# Designing a minibinder against anaphase-promoting complex subunit 10

The target is subunit 10 of the animal anaphase-promoting complex, a ubiquitin ligase that regulates cell division. The site is a surface of strands and neighboring loops, which faces the two helices of a 67-residue minibinder.

Target sequence: MTTPNKTPPGADPKQLERTGTVREIGSQAVWSLSSCKPGFGVDQLRDDNLETYWQSDGSQPHLVNIQFRRKTTVKTLCIYADYKSDESYTPSKISVRVGNNFHNLQEIRQLELVEPSGWIHVPLTDNHKKPTRTFMIQIAVLANHQNGRDTHMRQIKIYTPVEESSIAPSKY

Starting binder: QEEEEEEEEEEEEELEESEEAFMEMLEYLYRLAQETKNPERMQNILAQMRRAQQAFEEFMEEAREEQ

Predicted complex (target, then binder):
Amino acid sequence: MTTPNKTPPGADPKQLERTGTVREIGSQAVWSLSSCKPGFGVDQLRDDNLETYWQSDGSQPHLVNIQFRRKTTVKTLCIYADYKSDESYTPSKISVRVGNNFHNLQEIRQLELVEPSGWIHVPLTDNHKKPTRTFMIQIAVLANHQNGRDTHMRQIKIYTPVEESSIAPSKY
Amino acid sequence: QEEEEEEEEEEEEELEESEEAFMEMLEYLYRLAQETKNPERMQNILAQMRRAQQAFEEFMEEAREEQ
């Protein structure tokens, strides 16, 4: 029996939500895609339904652009990808960029996925493990398994730390 | 005070950056619309433009209410 080299799935992001330490904030952003097949777009990335998916319909790299209305603190990005279901549509190489606009993006993470089977947790923290403040997140699918051209993703969630006073009421 | 003026300048600068970001989103979507010959993809791009435009209008409404 050979040792598998597959990308292991991370925990369901609802476990993070249950800790009360993070909040999902994708609804505070304007989403756009470089391409999609009609009916397989942003709504399918955000509907909490792992049976639906975004399907690109264009040339690589395939882009998901997420723009907040104000500079926003972001800690973790969660992406759902499933090789068993999506085969050649499954991303194999992803670049995650942040910045103020389309011209000021810097890559903060690069992922190589080997037959992923679930949630992928992408830290958006800097080298000092502090969450990033940014106007924009861009997810770029640079390559797919089996040299596939178009890509699928089934969900994307974005988390900010919860720092409300109601969690730790001030004595001052 | 000069501290109050500096805070107002930083807030104006952030609003300008946000406005520029939304205008760039609209320009991005417009260019995608110009590149496609597929009517279904065009309709999808128009829907994305409407969502971006609505978000921009809501932002401007909030900015006016702060005045």

Every structure and binding effect described here comes from computation, not measurement. Each design is built on and compared with the reference, the best design so far. Residues belong to the binder unless labelled as the target's.

## 1. F59→L

F59, in helix 2, only grazes target R69 and R70. Is the leucine variant a stronger or weaker binder than the starting design?

Result: Stronger, by prediction, and it becomes the reference. L59 rests against target Q28, A29 and R69. F56 also gains contact with target V30, and A63 and E66 with target R69. The smaller side chain may let this end of the helix settle closer.

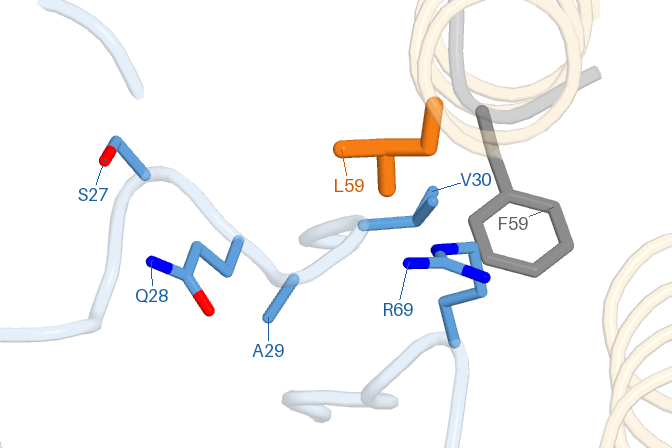
F59→L near target Q28, A29 and R69, with the old side chain gray, the new one orange and target residues blue. Here and below, any dashes link polar atoms that lie close in one sampled model; the text counts only contacts that most of the models share.

## 2. E24→L/R41→F/L59→M

E24, in helix 1, touches target N101, and L59 touches target Q28, A29 and R69. R41, in helix 2, forms a salt bridge and a hydrogen bond with target D57. Do these swaps reduce affinity?

Result: Yes, predicted affinity falls. L24 adds target H103, but M59 keeps only target R69, and F41 leaves target D57 for S35. The lost charge pair is a plausible cause, though no swap is isolated.

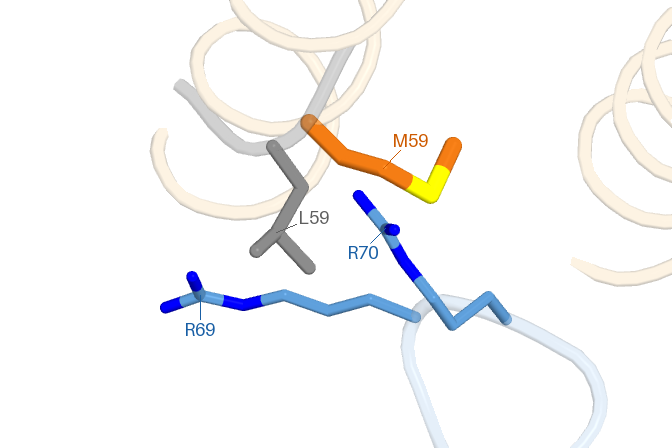
L59→M beside target R69 and R70.

## 3. E14→Y/A21→T/R41→H

In helix 1, E14 pairs with target R133, and the backbone of A21 hydrogen-bonds to target Q67. R41 holds target D57. Should we expect a boost in binding?

Result: No, expect a decline. Y14 lies against target R70, T21 adds a hydrogen bond to target Q67, and H41 still hydrogen-bonds to target D57. Two salt bridges are gone, however, which may outweigh the gains.

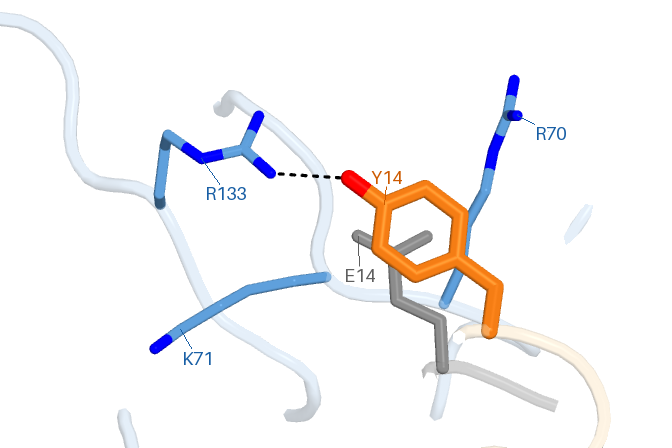
E14→Y near target R70, K71 and R133.

## 4. E3→Q/E14→M/E17→M

In helix 1, E3 has no lasting target contact, E14 pairs with target R133, and E17 leans on target F135. How do these swaps rate for binding?

Result: Neutral, the prediction suggests. Q3 stays free, both methionines touch target F135, and M14 also reaches target K71. New packing and an E11 salt bridge to target R70 may offset the lost charge pair.

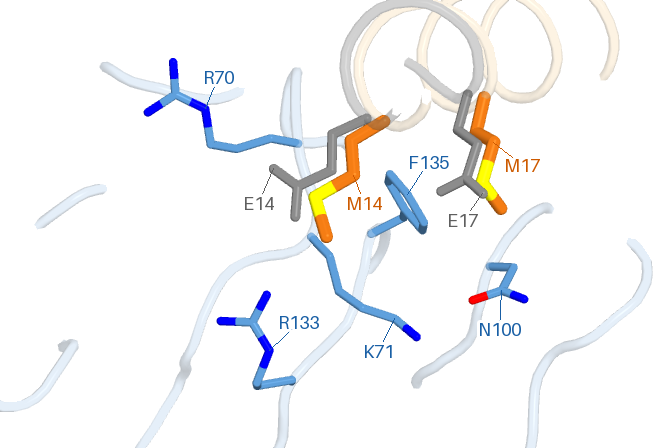
E14→M and E17→M near target K71, R133 and F135.

## 5. A21→L/L29→V/R41→H

A21 bonds through its backbone to target Q67, L29 in helix 1 sits on target S32, and R41 pairs with target D57. Is this variant stronger or weaker than the reference?

Result: Weaker, as modelled. L21 contacts target Q67, F102, F135 and M136 but loses its backbone bond. V29 hardly reaches the target, and H41 again lacks the salt bridge. Any of these could contribute.

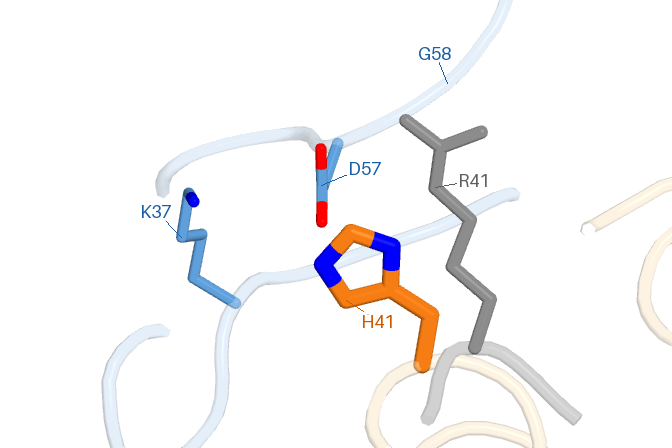
R41→H beside target D57.

## 6. R41→A

R41 grips target D57 by both side chain and backbone. Does alanine here reduce affinity?

Result: Yes, computed affinity decreases. The complex cannot be modelled reliably, so new contacts are unknown. This lone swap suggests that arginine acts as an anchor, a role a methyl group cannot fill.

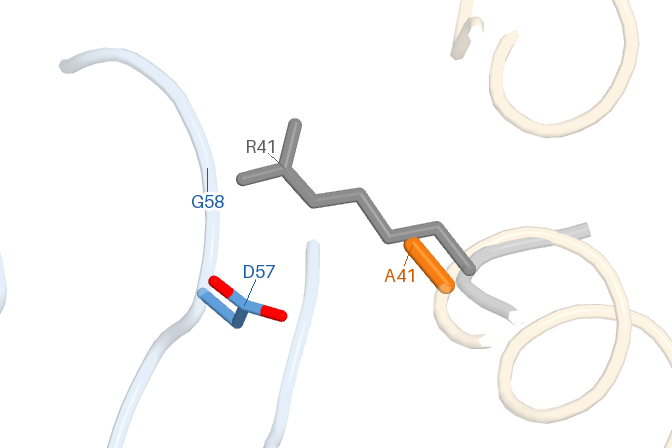
R41→A near target D57 and G58.

## 7. N44→Y

N44, in helix 2, hydrogen-bonds to the backbone of target C36. Should tyrosine boost binding?

Result: No, a decline is predicted. Y44 presses against target C36 without the hydrogen bond, while F56 loses target V30 and L59 loses target A29. The bulky ring may nudge the helix out of place.

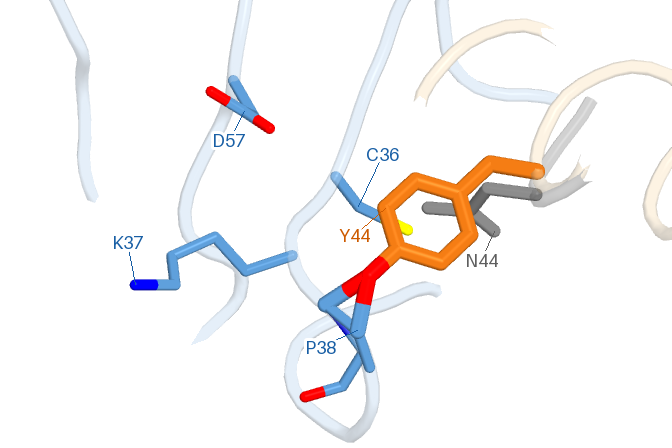
N44→Y beside target C36, K37 and P38.

## 8. E3→N

E3, near the binder's N terminus, makes no stable target contact. How does asparagine rate here?

Result: Most likely neutral for predicted binding. N3 is equally unengaged. A distant salt bridge between E66 and target R70 disappears at no evident cost.

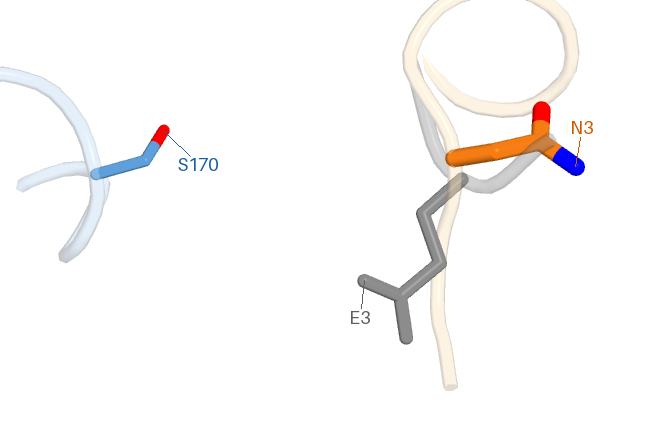
E3→N with target S170.

## 9. R41→N

R41 offers target D57 a long, positively charged side chain. Is the asparagine variant stronger or weaker?

Result: Weaker, according to the model. N41 only brushes target S35 and C36, and the binder shifts. New contacts form with target R69 and S32, but N44 loses its bond to target C36. A short, neutral amide apparently cannot replace the charge pair.

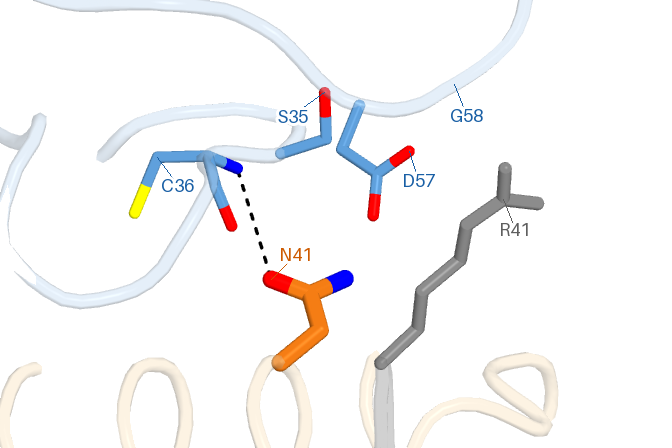
R41→N near target S35, C36 and D57.

## 10. E17→Q

E17 lies against target F135. Does removing its charge reduce affinity?

Result: No, predicted affinity holds steady. Q17 keeps the same contact, suggesting that it does not depend on charge.

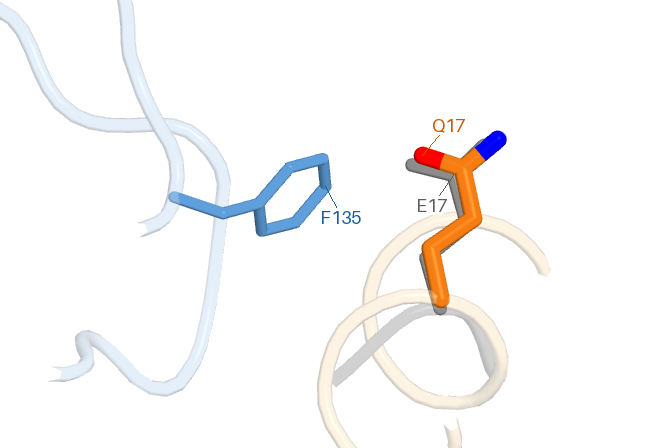
E17→Q beside target F135.

## 11. E3→D

E3 has no regular partner on the target. Should a shorter acid boost binding?

Result: No, expect no change. D3 finds no partner either, consistent with a position outside the interface.

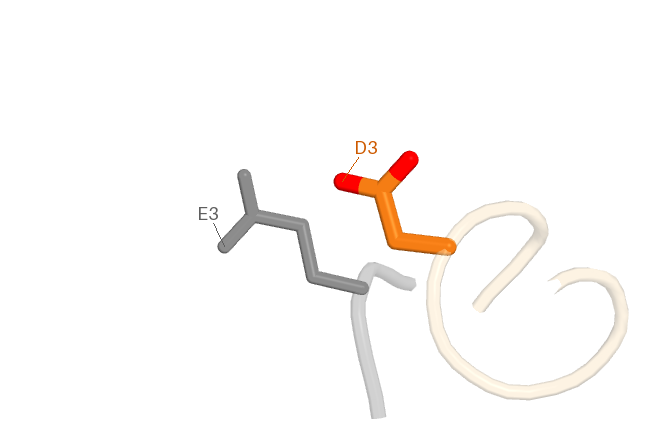
E3→D, with no target residue near enough to draw.

## 12. E7→Y

E7, early in helix 1, makes no persistent target contact. How does tyrosine rate here?

Result: Neutral, by prediction. Y7 also stays unengaged, so its aromatic surface probably goes unused.

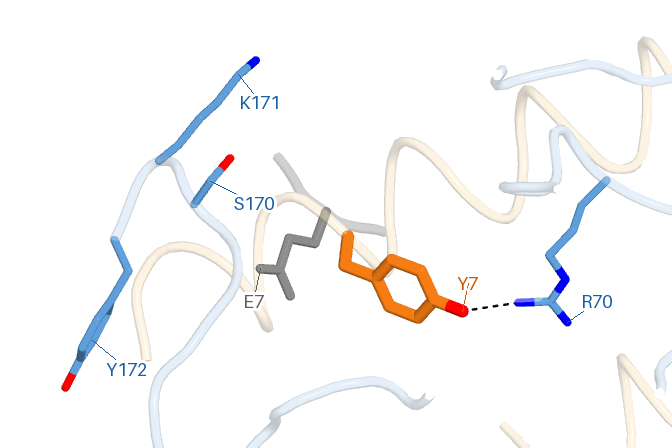
E7→Y with target R70, S170, K171 and Y172.

## 13. N44→V

N44 bonds to the backbone of target C36. Is the valine variant stronger or weaker?

Result: It is predicted to be stronger and becomes the reference. V44 gives up the hydrogen bond and nestles against target P38. Tyrosine lost that bond too and fared worse, so the difference is probably fit: a compact nonpolar group suits the proline ring.

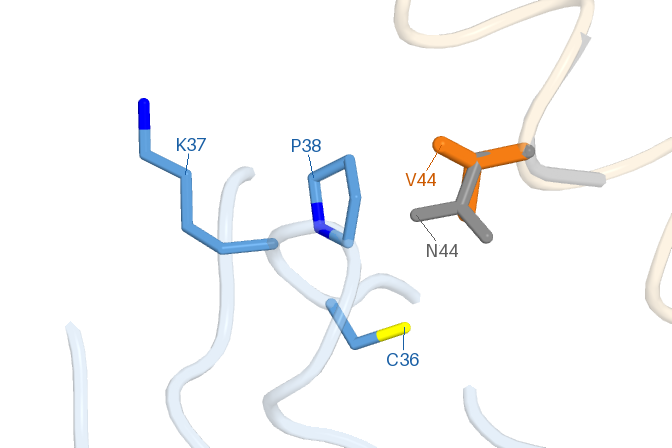
N44→V beside target C36, K37 and P38.

## 14. A21→G

A21 makes a backbone hydrogen bond to target Q67. Does glycine reduce affinity?

Result: No, modelled affinity increases, and this swap is carried forward. G21 scarcely touches target Q67, M25 trades target Q67 for N65, and E14 gains target R70. Removing the methyl may let helix 1 reseat, but the contacts do not clearly explain the gain.

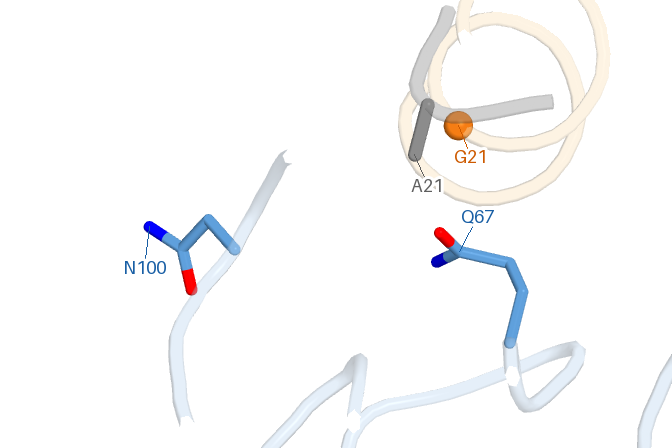
A21→G near target Q67 and N100.

## 15. E8→R/E17→T/A52→V

E8, in helix 1, has no lasting target contact, and E17 touches target F135. A52, in helix 2, just reaches target V30. Should we expect a boost?

Result: Yes, a boost is predicted, and all three swaps join the reference. R8 stays free, T17 touches target N100 as well as F135, and V52 packs against target V30. F22 gains target V30, Q67 and R69, while M25 and F56 leave target V30. Better nonpolar packing there may help, but no single swap can be credited.

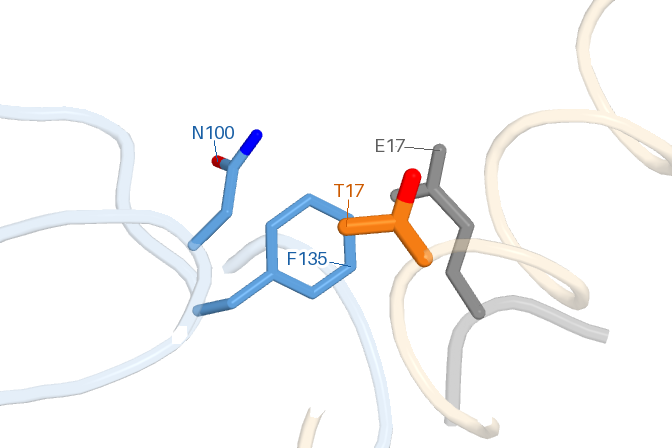
E17→T beside target N100 and F135.

## 16. M25→R

M25, in helix 1, lies among target S32, N65, Q67 and F102. How does arginine rate here?

Result: Very harmful, with a large predicted loss of binding. R25 hydrogen-bonds to target S32 and Q67, but L29 loses target S32 and V52 loses target V30. The likely problem is a bulky charge in a packed spot with no acidic partner.

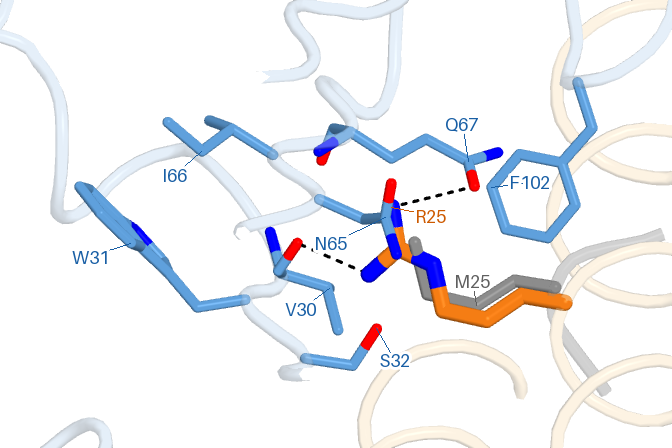
M25→R among target S32, N65, Q67 and F102.

## 17. F22→Y

F22, in helix 1, covers target V30, Q67 and R69. Is the tyrosine variant stronger or weaker?

Result: Neither, as it is predicted to be about level with the reference, which stays. Y22 keeps the same partners, and its hydroxyl seems to add little.

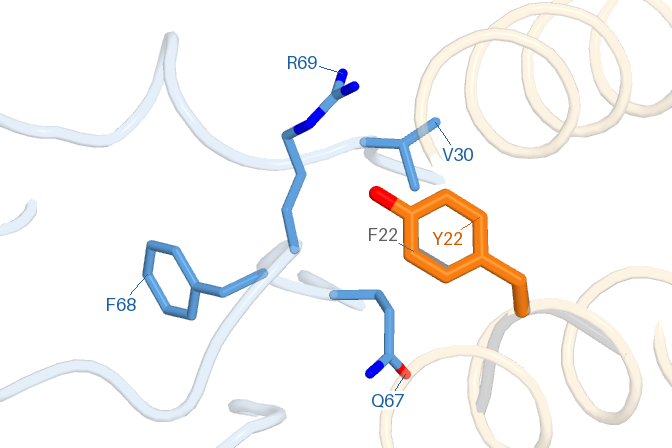
F22→Y beside target V30, Q67 and R69.

## What this target wants

Design 15 is the best overall, carrying E8→R/E17→T/A21→G/N44→V/A52→V/F59→L. It is predicted to bind far better than the starting design, and its interface is modelled with confidence.

Final binder: QEEEEEEREEEEEELETSEEGFMEMLEYLYRLAQETKNPERMQVILAQMRRVQQAFEELMEEAREEQ

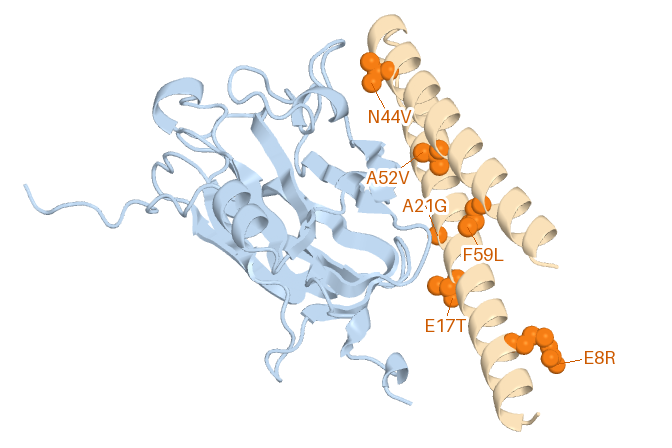
The final complex, with the target pale blue, the binder pale orange and changed side chains as orange spheres.

On helix 1, the predictions favor an aromatic ring at 22, an uncharged methionine at 25 and glycine at 21. Position 17 meets target F135 with several kinds of side chain. S18, E24, Y28, L29 and L32 extend the interface, though none is tested alone.

On helix 2, they favor arginine at 41 to pair with target D57, a compact nonpolar residue at 44 against target P38, and possibly valine at 52 against target V30. Leucine is preferred to phenylalanine at 59, although it is not among the final model's main contacts. The untested Q48 and R51 bond to the target's L33 backbone and D43, respectively.

The predictions argue against replacing R41, placing a bulky ring at 44 or putting arginine at 25, even for extra hydrogen bonds. The swaps tried at 3 and 7, outside the interface, offer no predicted gain.